# Nanobody substitutions against a DUF3848 protein

The nanobody covers a largely helical surface of a DUF3848 domain-containing protein from Eubacteriales, where aromatic and small residues lie among polar and charged ones. All structures and outcomes here are computational predictions, judged at the interface rather than measured.

Target sequence: MTGRECFLAAMNLLGEQEESAAYYEQFACGALNQLLANCLREINALRQAAGQEELRVSPQIQALEDALEADEAMVRECFPYGLAALLICDDDREKFNWLGTEFAMRLDRHCPAAQFAVKELY

Starting nanobody: EVQLVESGGGLVQPGRSLTLSCAASGFTVSDYIMGWYRQAPGKQRELVAAIAEGSTIYADSVKGRFTISRDNAKNSIYLQMNSLRPEDTALYYCAAIDSDRSGRIYWGQGTQVTVSS

Predicted structure:
């Protein structure tokens, strides 16, 4: 999934059209990079499950055309909700809470919180 | 240590009411999105209701019948379930959502609600 695909999906969730979508576009790369940083633990859990080396620093994009370098299924299902929440966080508390609740549930389906509790014990 | 302990589940007849309680420890409920989720046999876990600073969210199937509330002094949340239907039968989970960071969920162990004649 590219950053642009994720951004367009986030705009659909917010019901934003051409002019207001252009406003949010200016912040989309920064918001996506923040979202990748916030999810580094989940990214690494899925990398480890796939036999890949853990990252010390989250993946980053330089432009919306860049691919989001994380598990494709997780990114496609989760990140539009996370991105939409970051973009509107101070504008609409009801939408923010709904998007945050959806993001959290979808992320937990891909990367159950219980596995980190076991890892933390050891 | 984060803990969530649900109570109040049981067997009830259709049209009756139940109140679920969730006591939290190791964190302050007002700092999180707090919610009730349910899972019926063979189905995915779904949101029932959530409460956060300044807002509440309800699934369409429970609007007008269920009410989520929070008591900060007891560090607890509640779910008042009125006009219960057989399709409300599920394992009900309390959840705390860290929406400000990673969107991680802390789950309780669940309490069973069964609505049957």
């Amino acid at each position: 999934m590219t950053g642009r695909e994720c951004f367009l999906a986030a705009m659909n969730l917010l019901g934003e059209q051409e002019e207001s979508a252009a406003y949010y576009e200016q912040f989309a790369c920064g918001a996506l990079n923040q979202l990748l940083a916030n999810c580094l633990r989940e990214i690494n859990a899925l990398r480890q499950a796939a036999g890949q080396e853990e990252l010390r620093v989250s993946p980053q994009i330089q432009a919306l055309e860049d691919a989001l370098e994380a598990d494709e299924a997780m990114v496609r299902e989760c990140f539009p909700y996370g991105l939409a929440a970051l973009l509107i966080c101070d504008d609409d508390r009801e939408k923010f809470n709904w998007l945050g609740t959806e993001f959290a549930m979808r992320l937990d389906r891909h990367c159950p919180a219980a596995q980190f509790a076991v890892k933390e014990l050891y | 240590e984060v803990q969530l302990v649900e109570s109040g589940g049981g067997l009830v007849q259709p049209g009756r009411s139940l109140t679920l309680s969730c006591a939290a420890s190791g964190f302050t409920v007002s700092d999180y999105i707090m919610g009730w989720y349910r899972q019926a046999p063979g189905k995915q876990r779904e949101l029932v209701a959530a409460i956060a600073e300044g807002s509440t969210i309800y699934a369409d199937s429970v609007k007008g019948r269920f009410t989520i509330s929070r008591d900060n002094a007891k560090n607890s949340i509640y779910l008042q379930m009125n006009s219960l239907r057989p399709e409300d039968t599920a394992l009900y989970y309390c959840a705390a959502i860290d929406s400000d960071r990673s969107g991680r969920i802390y789950w309780g162990q669940g309490t069973q609600v069964t609505v049957s004649s």

At the start, the binder's CDR1 and CDR2 loops gather around target Asn97, CDR3 reaches from target Thr101 and Ala104 to Asn38, and the framework covers target Met105 and Asp108. Numbering is sequential along each chain, not by an antibody scheme. Substitutions are always in the binder, and three-letter names belong to the target unless marked otherwise. Each trial is compared with the parent, the best design so far.

1. Arginine 104 goes to lysine and isoleucine 105 to tyrosine, both in CDR3. The arginine lies against Arg41 and forms a salt bridge with Glu42, while the isoleucine rests on Ala104. The variant scores below the parent and cannot be placed reliably, so contacts offer no explanation.

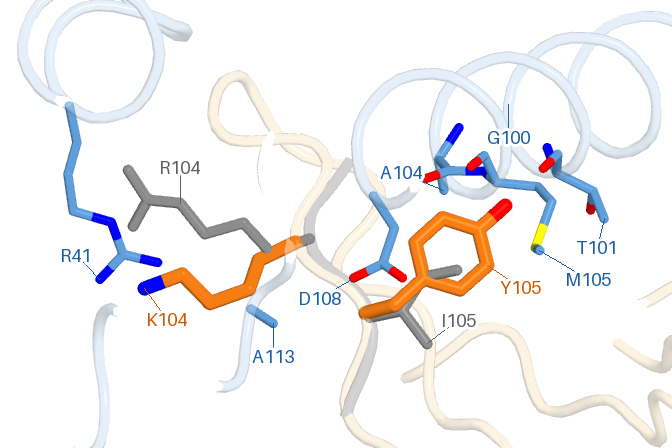
Arginine 104 to lysine and isoleucine 105 to tyrosine, overlaid on the parent's pose, with old side chains gray, new ones orange and target residues including Arg41 and Ala104 blue. Throughout, dashed lines are the polar contacts of just the one model drawn; the text goes by what most predictions agree on, which may be fewer bonds.

2. Isoleucine 57 in CDR2, against Asn97 and Trp98, goes to lysine, and serine 102 in CDR3, grazing Asn38 and Phe103, to phenylalanine. The pair comes out ahead in the prediction and is kept. The lysine retains Trp98, and the ring settles among Leu35, Gly82, Ala85, Phe96, Gly100 and Phe103. Filling this hydrophobic pocket may outweigh two hydrogen bonds lost elsewhere, though neither substitution is tested alone.

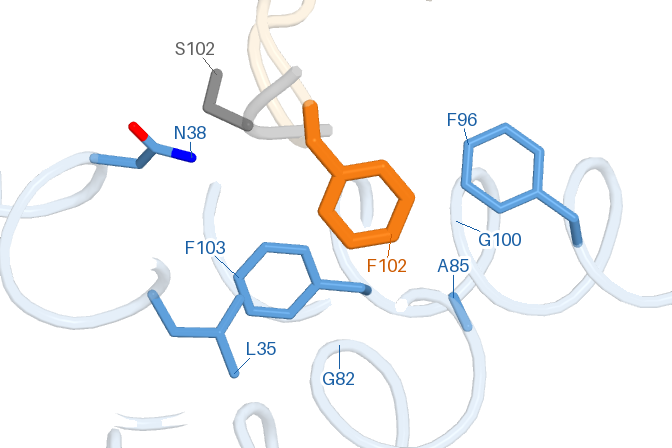
Serine 102 to phenylalanine, overlaid on the new pose, with target Leu35, Phe96 and Phe103.

3. Serine 55 in CDR2 goes to tryptophan and isoleucine 97 in CDR3 to glutamine. The serine brushes Glu94 and Trp98; the isoleucine sits on Thr101 and Ala104. This scores far below the parent, with no dependable pose. Crowding in CDR2 or lost nonpolar packing could be responsible.

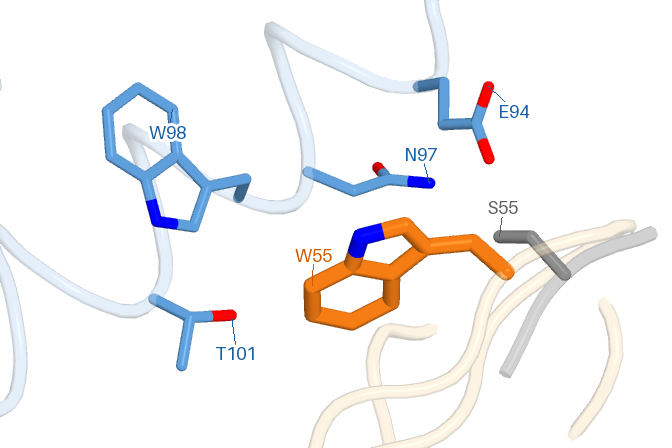
Serine 55 to tryptophan, with target Glu94 and Trp98.

4. Glycine 103 in CDR3, in slight contact with Phe103, Ala104 and Leu107, goes to phenylalanine. It scores above the parent and is carried forward. The binder shifts, laying the new ring on Phe96, Asn97 and Gly100. Having no side chain, Gly100 probably leaves room for a ring close against the helix.

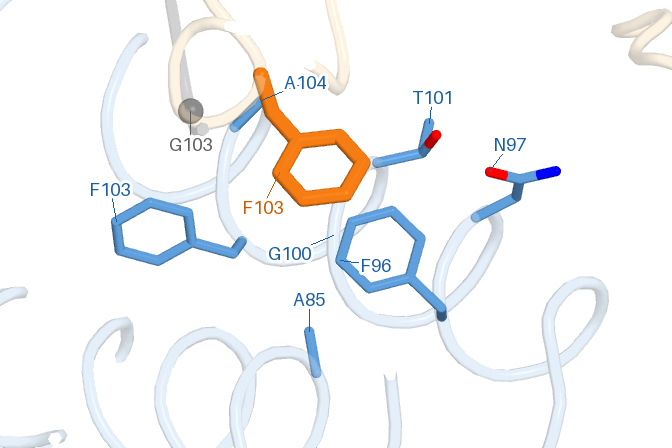
Glycine 103 to phenylalanine, with target Phe96, Asn97 and Gly100.

5. In CDR3, serine 99, against Phe96, goes to isoleucine, and tyrosine 106, just reaching Phe116, to leucine. The prediction is about level, and the parent stays. Each new side chain repeats the old contact, which suggests that neither finds more surface to bury.

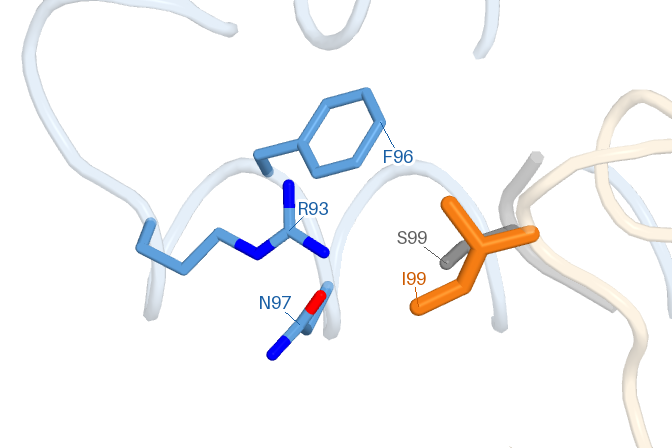
Serine 99 to isoleucine, with target Arg93, Phe96 and Asn97.

6. Tyrosine 106, with its glancing contact on Phe116, goes to alanine. The variant roughly ties with the parent and is not kept. Alanine makes no lasting contact, while binder Arg104 gains bonds to Glu42 and the Asn38 backbone. The tyrosine ring appears dispensable.

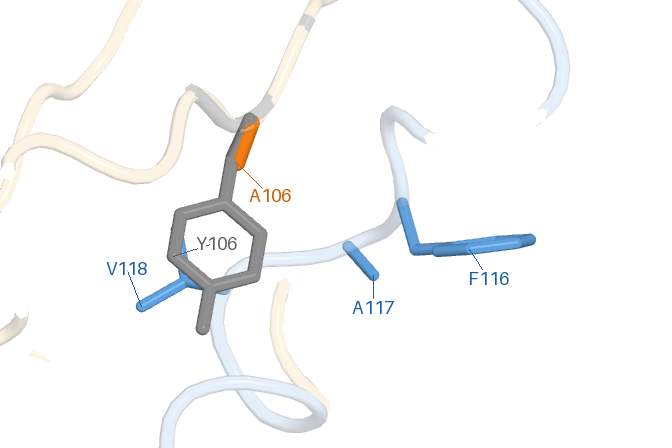
Tyrosine 106 to alanine, with target Phe116.

7. Phenylalanine 103, lying on Phe96, Asn97 and Gly100, goes to arginine, and tyrosine 106, beside Phe116, to asparagine. The pair comes out behind. In a shifted pose, the arginine hydrogen-bonds to Asn38 and pairs with Glu42, and the asparagine has no steady partner. Since position 106 tolerates alanine, the likelier cost is trading aromatic packing at 103 for polar bonds.

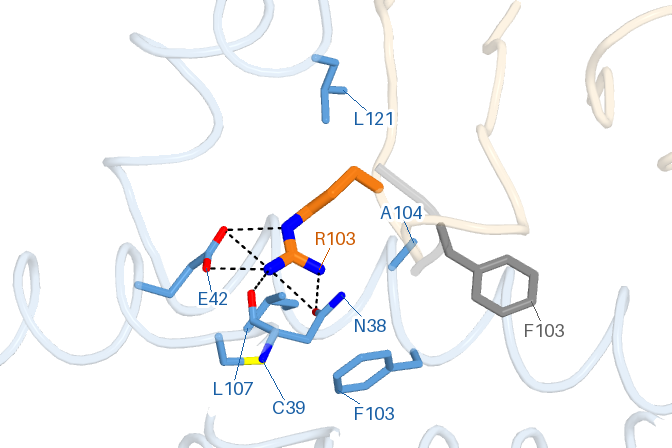
Phenylalanine 103 to arginine, with target Asn38, Glu42 and Leu107.

8. Alanine 50 goes to tyrosine and lysine 57 to phenylalanine, at two CDR2 positions that touch Trp98. The result is about even, leaving the parent in place. The pose moves and both rings meet Trp98, with the tyrosine also bonding to its backbone and reaching Asn97 and Thr101. The contacts do not explain why this brings no gain.

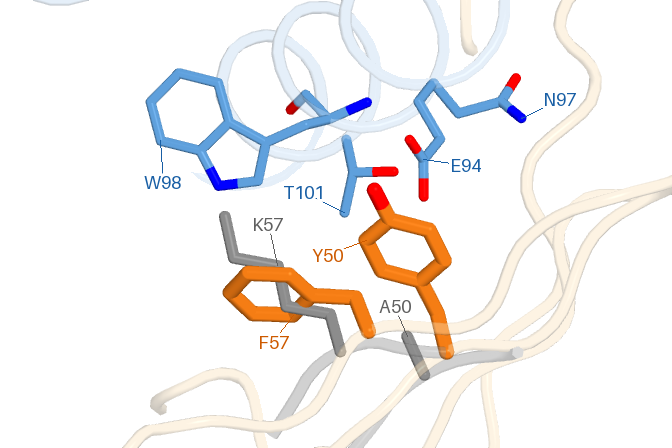
Alanine 50 to tyrosine and lysine 57 to phenylalanine, with target Asn97, Trp98 and Thr101.

9. Alanine 52 in CDR2, against Trp98, goes to serine, and isoleucine 105, against Ala104, to threonine. Together they score below the parent. The serine only skims Asn97, and the threonine scarcely reaches Ala104. Both put a hydroxyl where there was nonpolar packing, a plausible cost at either site.

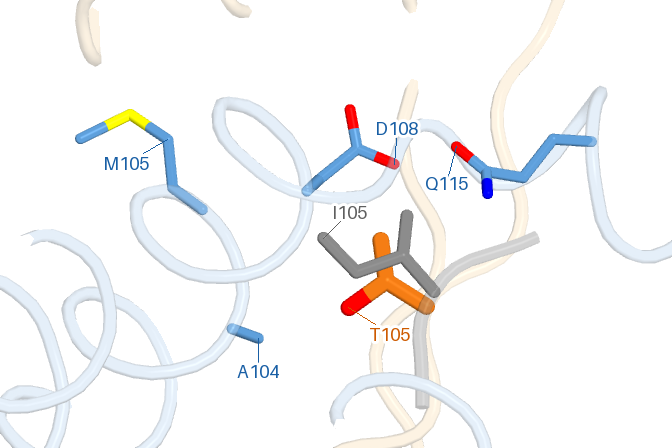
Isoleucine 105 to threonine, with target Ala104, Met105 and Asp108.

10. Isoleucine 97, on Thr101, goes to methionine, and arginine 104, near the like-charged Arg41, to phenylalanine. The prediction puts this far behind. The binder shifts, with methionine spanning Gly100, Thr101 and Ala104 and the phenylalanine finding no stable contact. Any relief of charge repulsion is apparently outweighed, but the cause cannot be assigned to either substitution.

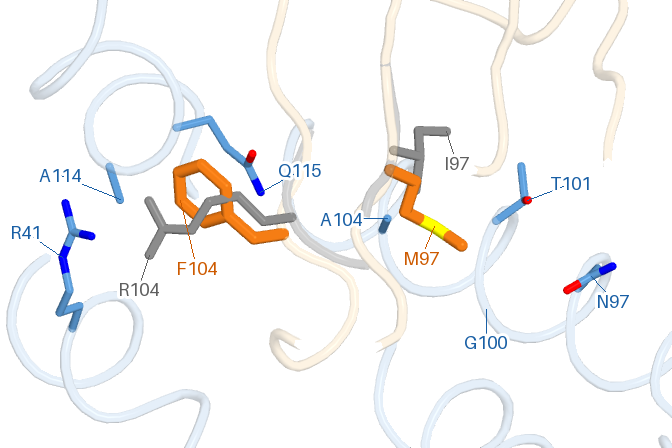
Isoleucine 97 to methionine and arginine 104 to phenylalanine, with target Arg41, Thr101 and Ala104.

11. Isoleucine 97, on Thr101, goes to phenylalanine, and phenylalanine 102, on Asn38 and Leu86, to leucine. This variant scores above the parent and replaces it. The new ring covers Thr101, Ala104 and Met105, while the leucine keeps the old contacts and adds Leu35 and Phe103. Broader nonpolar packing at either position could account for the gain.

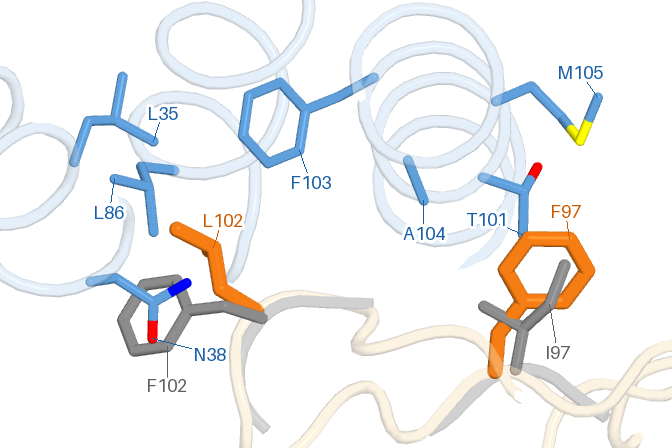
Isoleucine 97 to phenylalanine and phenylalanine 102 to leucine, with target Leu35, Leu86, Thr101 and Ala104.

12. Serine 99, against Phe96, goes to arginine, and leucine 102, among Leu35, Asn38, Leu86 and Phe103, back to phenylalanine. The design comes out ahead and becomes the parent. The ring adds Gly82, and the arginine keeps Phe96 while hydrogen-bonding to Asn97. It also approaches Arg93, but binder Glu53 now forms a salt bridge with that residue, perhaps easing the repulsion. The two contributions cannot be separated.

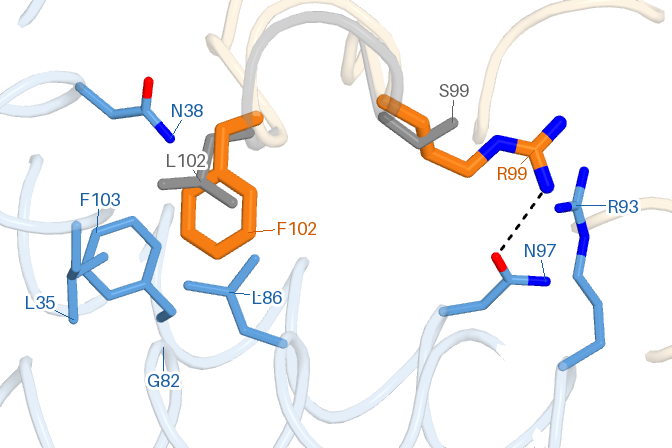
Serine 99 to arginine and leucine 102 to phenylalanine, with target Leu35, Gly82, Arg93 and Asn97.

13. Isoleucine 33 in CDR1, touching Asn97 and Thr101, goes to serine, and phenylalanine 102, in the pocket by Leu35 and Leu86, to glycine. The variant scores far below the parent, and its placement is uncertain. Stripping two hydrophobic side chains probably removes too much support.

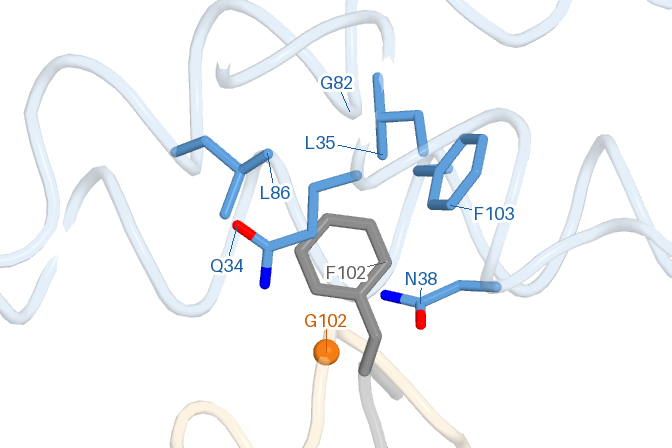
Phenylalanine 102 to glycine, with target Leu35, Leu86 and Phe103.

14. Phenylalanine 103, now covering Phe96, Asn97, Gly100 and Thr101, goes to serine. This single substitution falls far behind in the prediction. Serine offers only a hydrogen bond to the Asn38 backbone, and binder Phe102 leaves Leu35 and Gly82 for Phe96 and Gly100. The ring at 103 thus seems both to pack and to hold its neighbour in place.

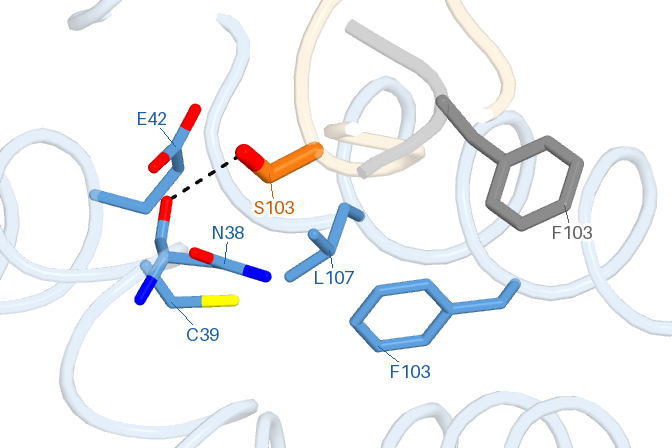
Phenylalanine 103 to serine, overlaid on the new pose, with target Asn38 and Glu42.

15. Serine 55, at the edge of Glu94 and Trp98, goes to tyrosine, and lysine 57, along Trp98, to valine. The pair scores below the parent. Tyrosine meets Glu94, but valine holds no contact, and binder Ala50 and Ala52 also lose Trp98. CDR2 appears to loosen around that tryptophan.

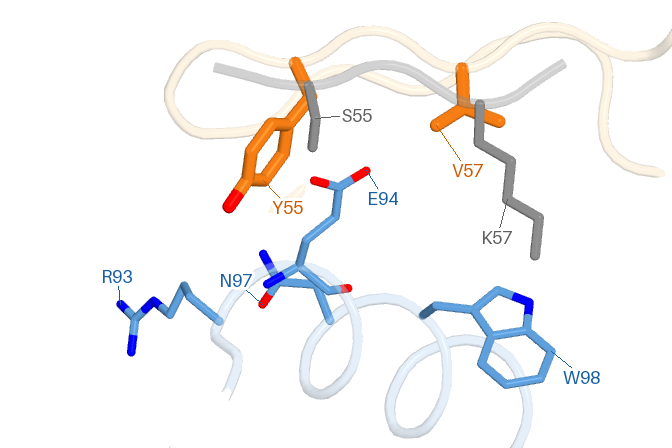
Serine 55 to tyrosine and lysine 57 to valine, with target Glu94 and Trp98.

16. Isoleucine 33, on Asn97 and Thr101, goes to phenylalanine, and alanine 52, on Asn97 and Trp98, to valine. They come out far behind. Valine keeps both partners, but the ring lacks Thr101, and binder Arg99 loses its hydrogen bond to Asn97. The extra bulk may crowd the space around that asparagine.

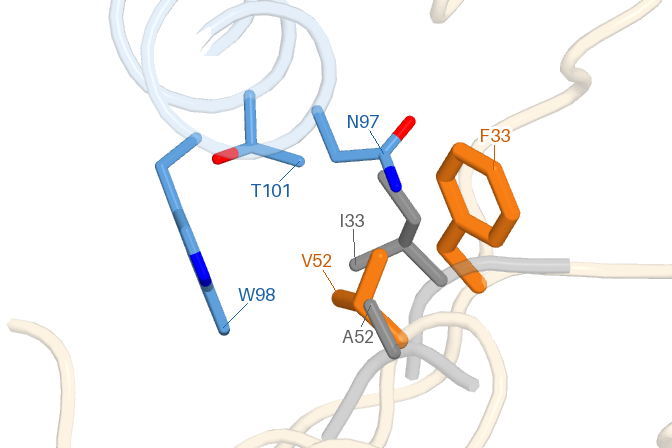
Isoleucine 33 to phenylalanine and alanine 52 to valine, with target Asn97, Trp98 and Thr101.

17. Arginine 99, contacting Phe96 and Asn97 near Arg93, goes to glutamate, and phenylalanine 103, on the helix around Gly100, to valine. This scores far below the parent. In an altered pose, the glutamate pairs with Arg93, binder Glu53 loses Arg93 and Asn97, and valine has no steady contact. One salt bridge seemingly just replaces another, leaving the missing ring uncompensated.

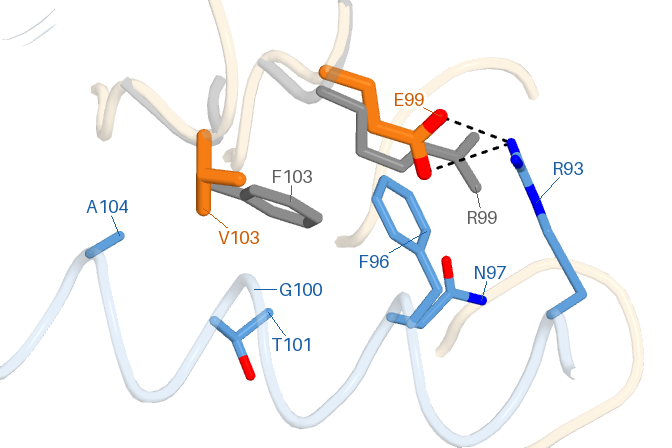
Arginine 99 to glutamate and phenylalanine 103 to valine, with target Arg93, Phe96 and Gly100.

18. Phenylalanine 97, over Thr101 and Ala104, goes to serine, and arginine 99, against Phe96 and bonded to Asn97, to isoleucine. The prediction leaves the pair far behind. Serine loses touch with the target, isoleucine keeps only Phe96, and binder Ile33 and Ala52 shed contacts too. The disruption appears to spread to all three loops.

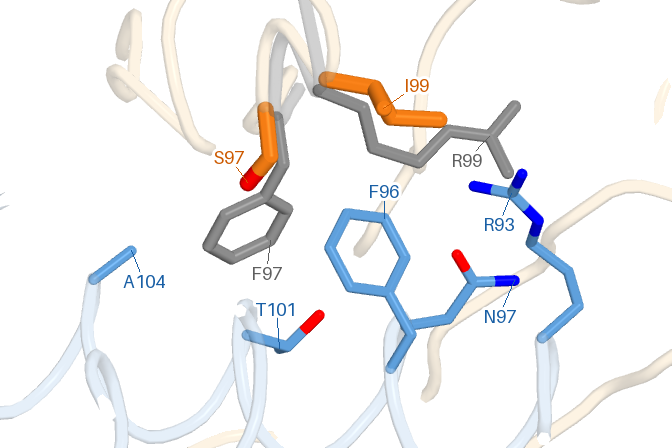
Phenylalanine 97 to serine and arginine 99 to isoleucine, with target Phe96, Asn97, Thr101 and Ala104.

19. Isoleucine 33, against Asn97 and Thr101, goes to serine, and phenylalanine 97, against Thr101 and Ala104, to glutamine. The variant scores far below the parent and yields no trustworthy pose. Polar side chains probably cannot replace the hydrophobic cover around Thr101.

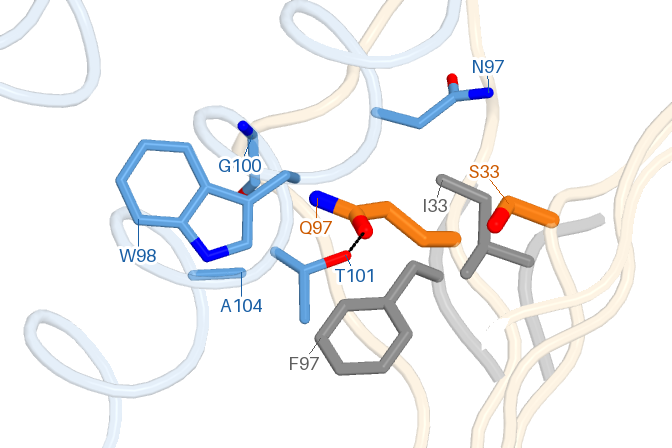
Isoleucine 33 to serine and phenylalanine 97 to glutamine, with target Asn97, Thr101 and Ala104.

The best design is that of trial 12, which scores far above the start in the prediction. It differs from the start at binder Lys57, Phe97, Arg99, Phe102 and Phe103.

Final nanobody: EVQLVESGGGLVQPGRSLTLSCAASGFTVSDYIMGWYRQAPGKQRELVAAIAEGSTKYADSVKGRFTISRDNAKNSIYLQMNSLRPEDTALYYCAAFDRDRFFRIYWGQGTQVTVSS

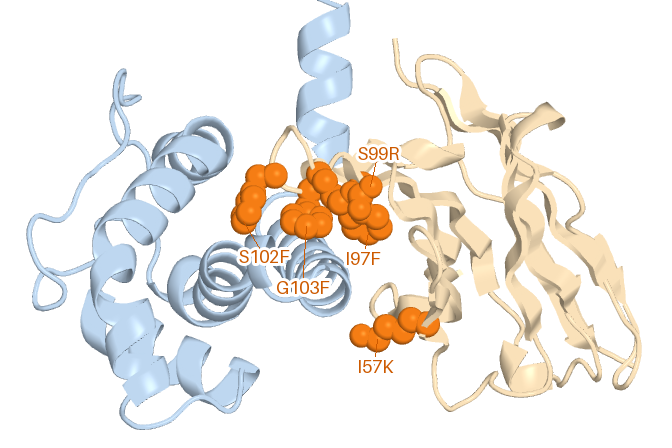
The final complex, with the target pale blue, the binder pale orange and side chains that differ from the start as orange spheres.

The predictions favor a CDR3 that lays hydrophobic side chains against the target's helices. The clearest case is binder Phe103, over target Phe96 and Gly100, which single substitutions support. Paired substitutions point to phenylalanine or leucine at binder position 102, in the pocket lined by target Leu35 and Leu86, and to phenylalanine at 97, over target Thr101 and Ala104.

Around this core, the favored binder keeps Ile33 and a small Ala52 beside target Asn97, and a side chain at 57 long enough to reach target Trp98. Binder Arg99 and Glu53 hydrogen-bond to target Asn97, with the glutamate also pairing with target Arg93. The binder's framework Tyr37 and Trp107, never varied, cover target Met105, and position 106 is tolerant.

The predictions argue against small or polar replacements at binder positions 33, 97, 102 and 103, and against enlarging 33 and 52 together. Variants that replace binder Arg104 or Ile105 also come out behind. Apart from position 103, these cautions rest on paired substitutions.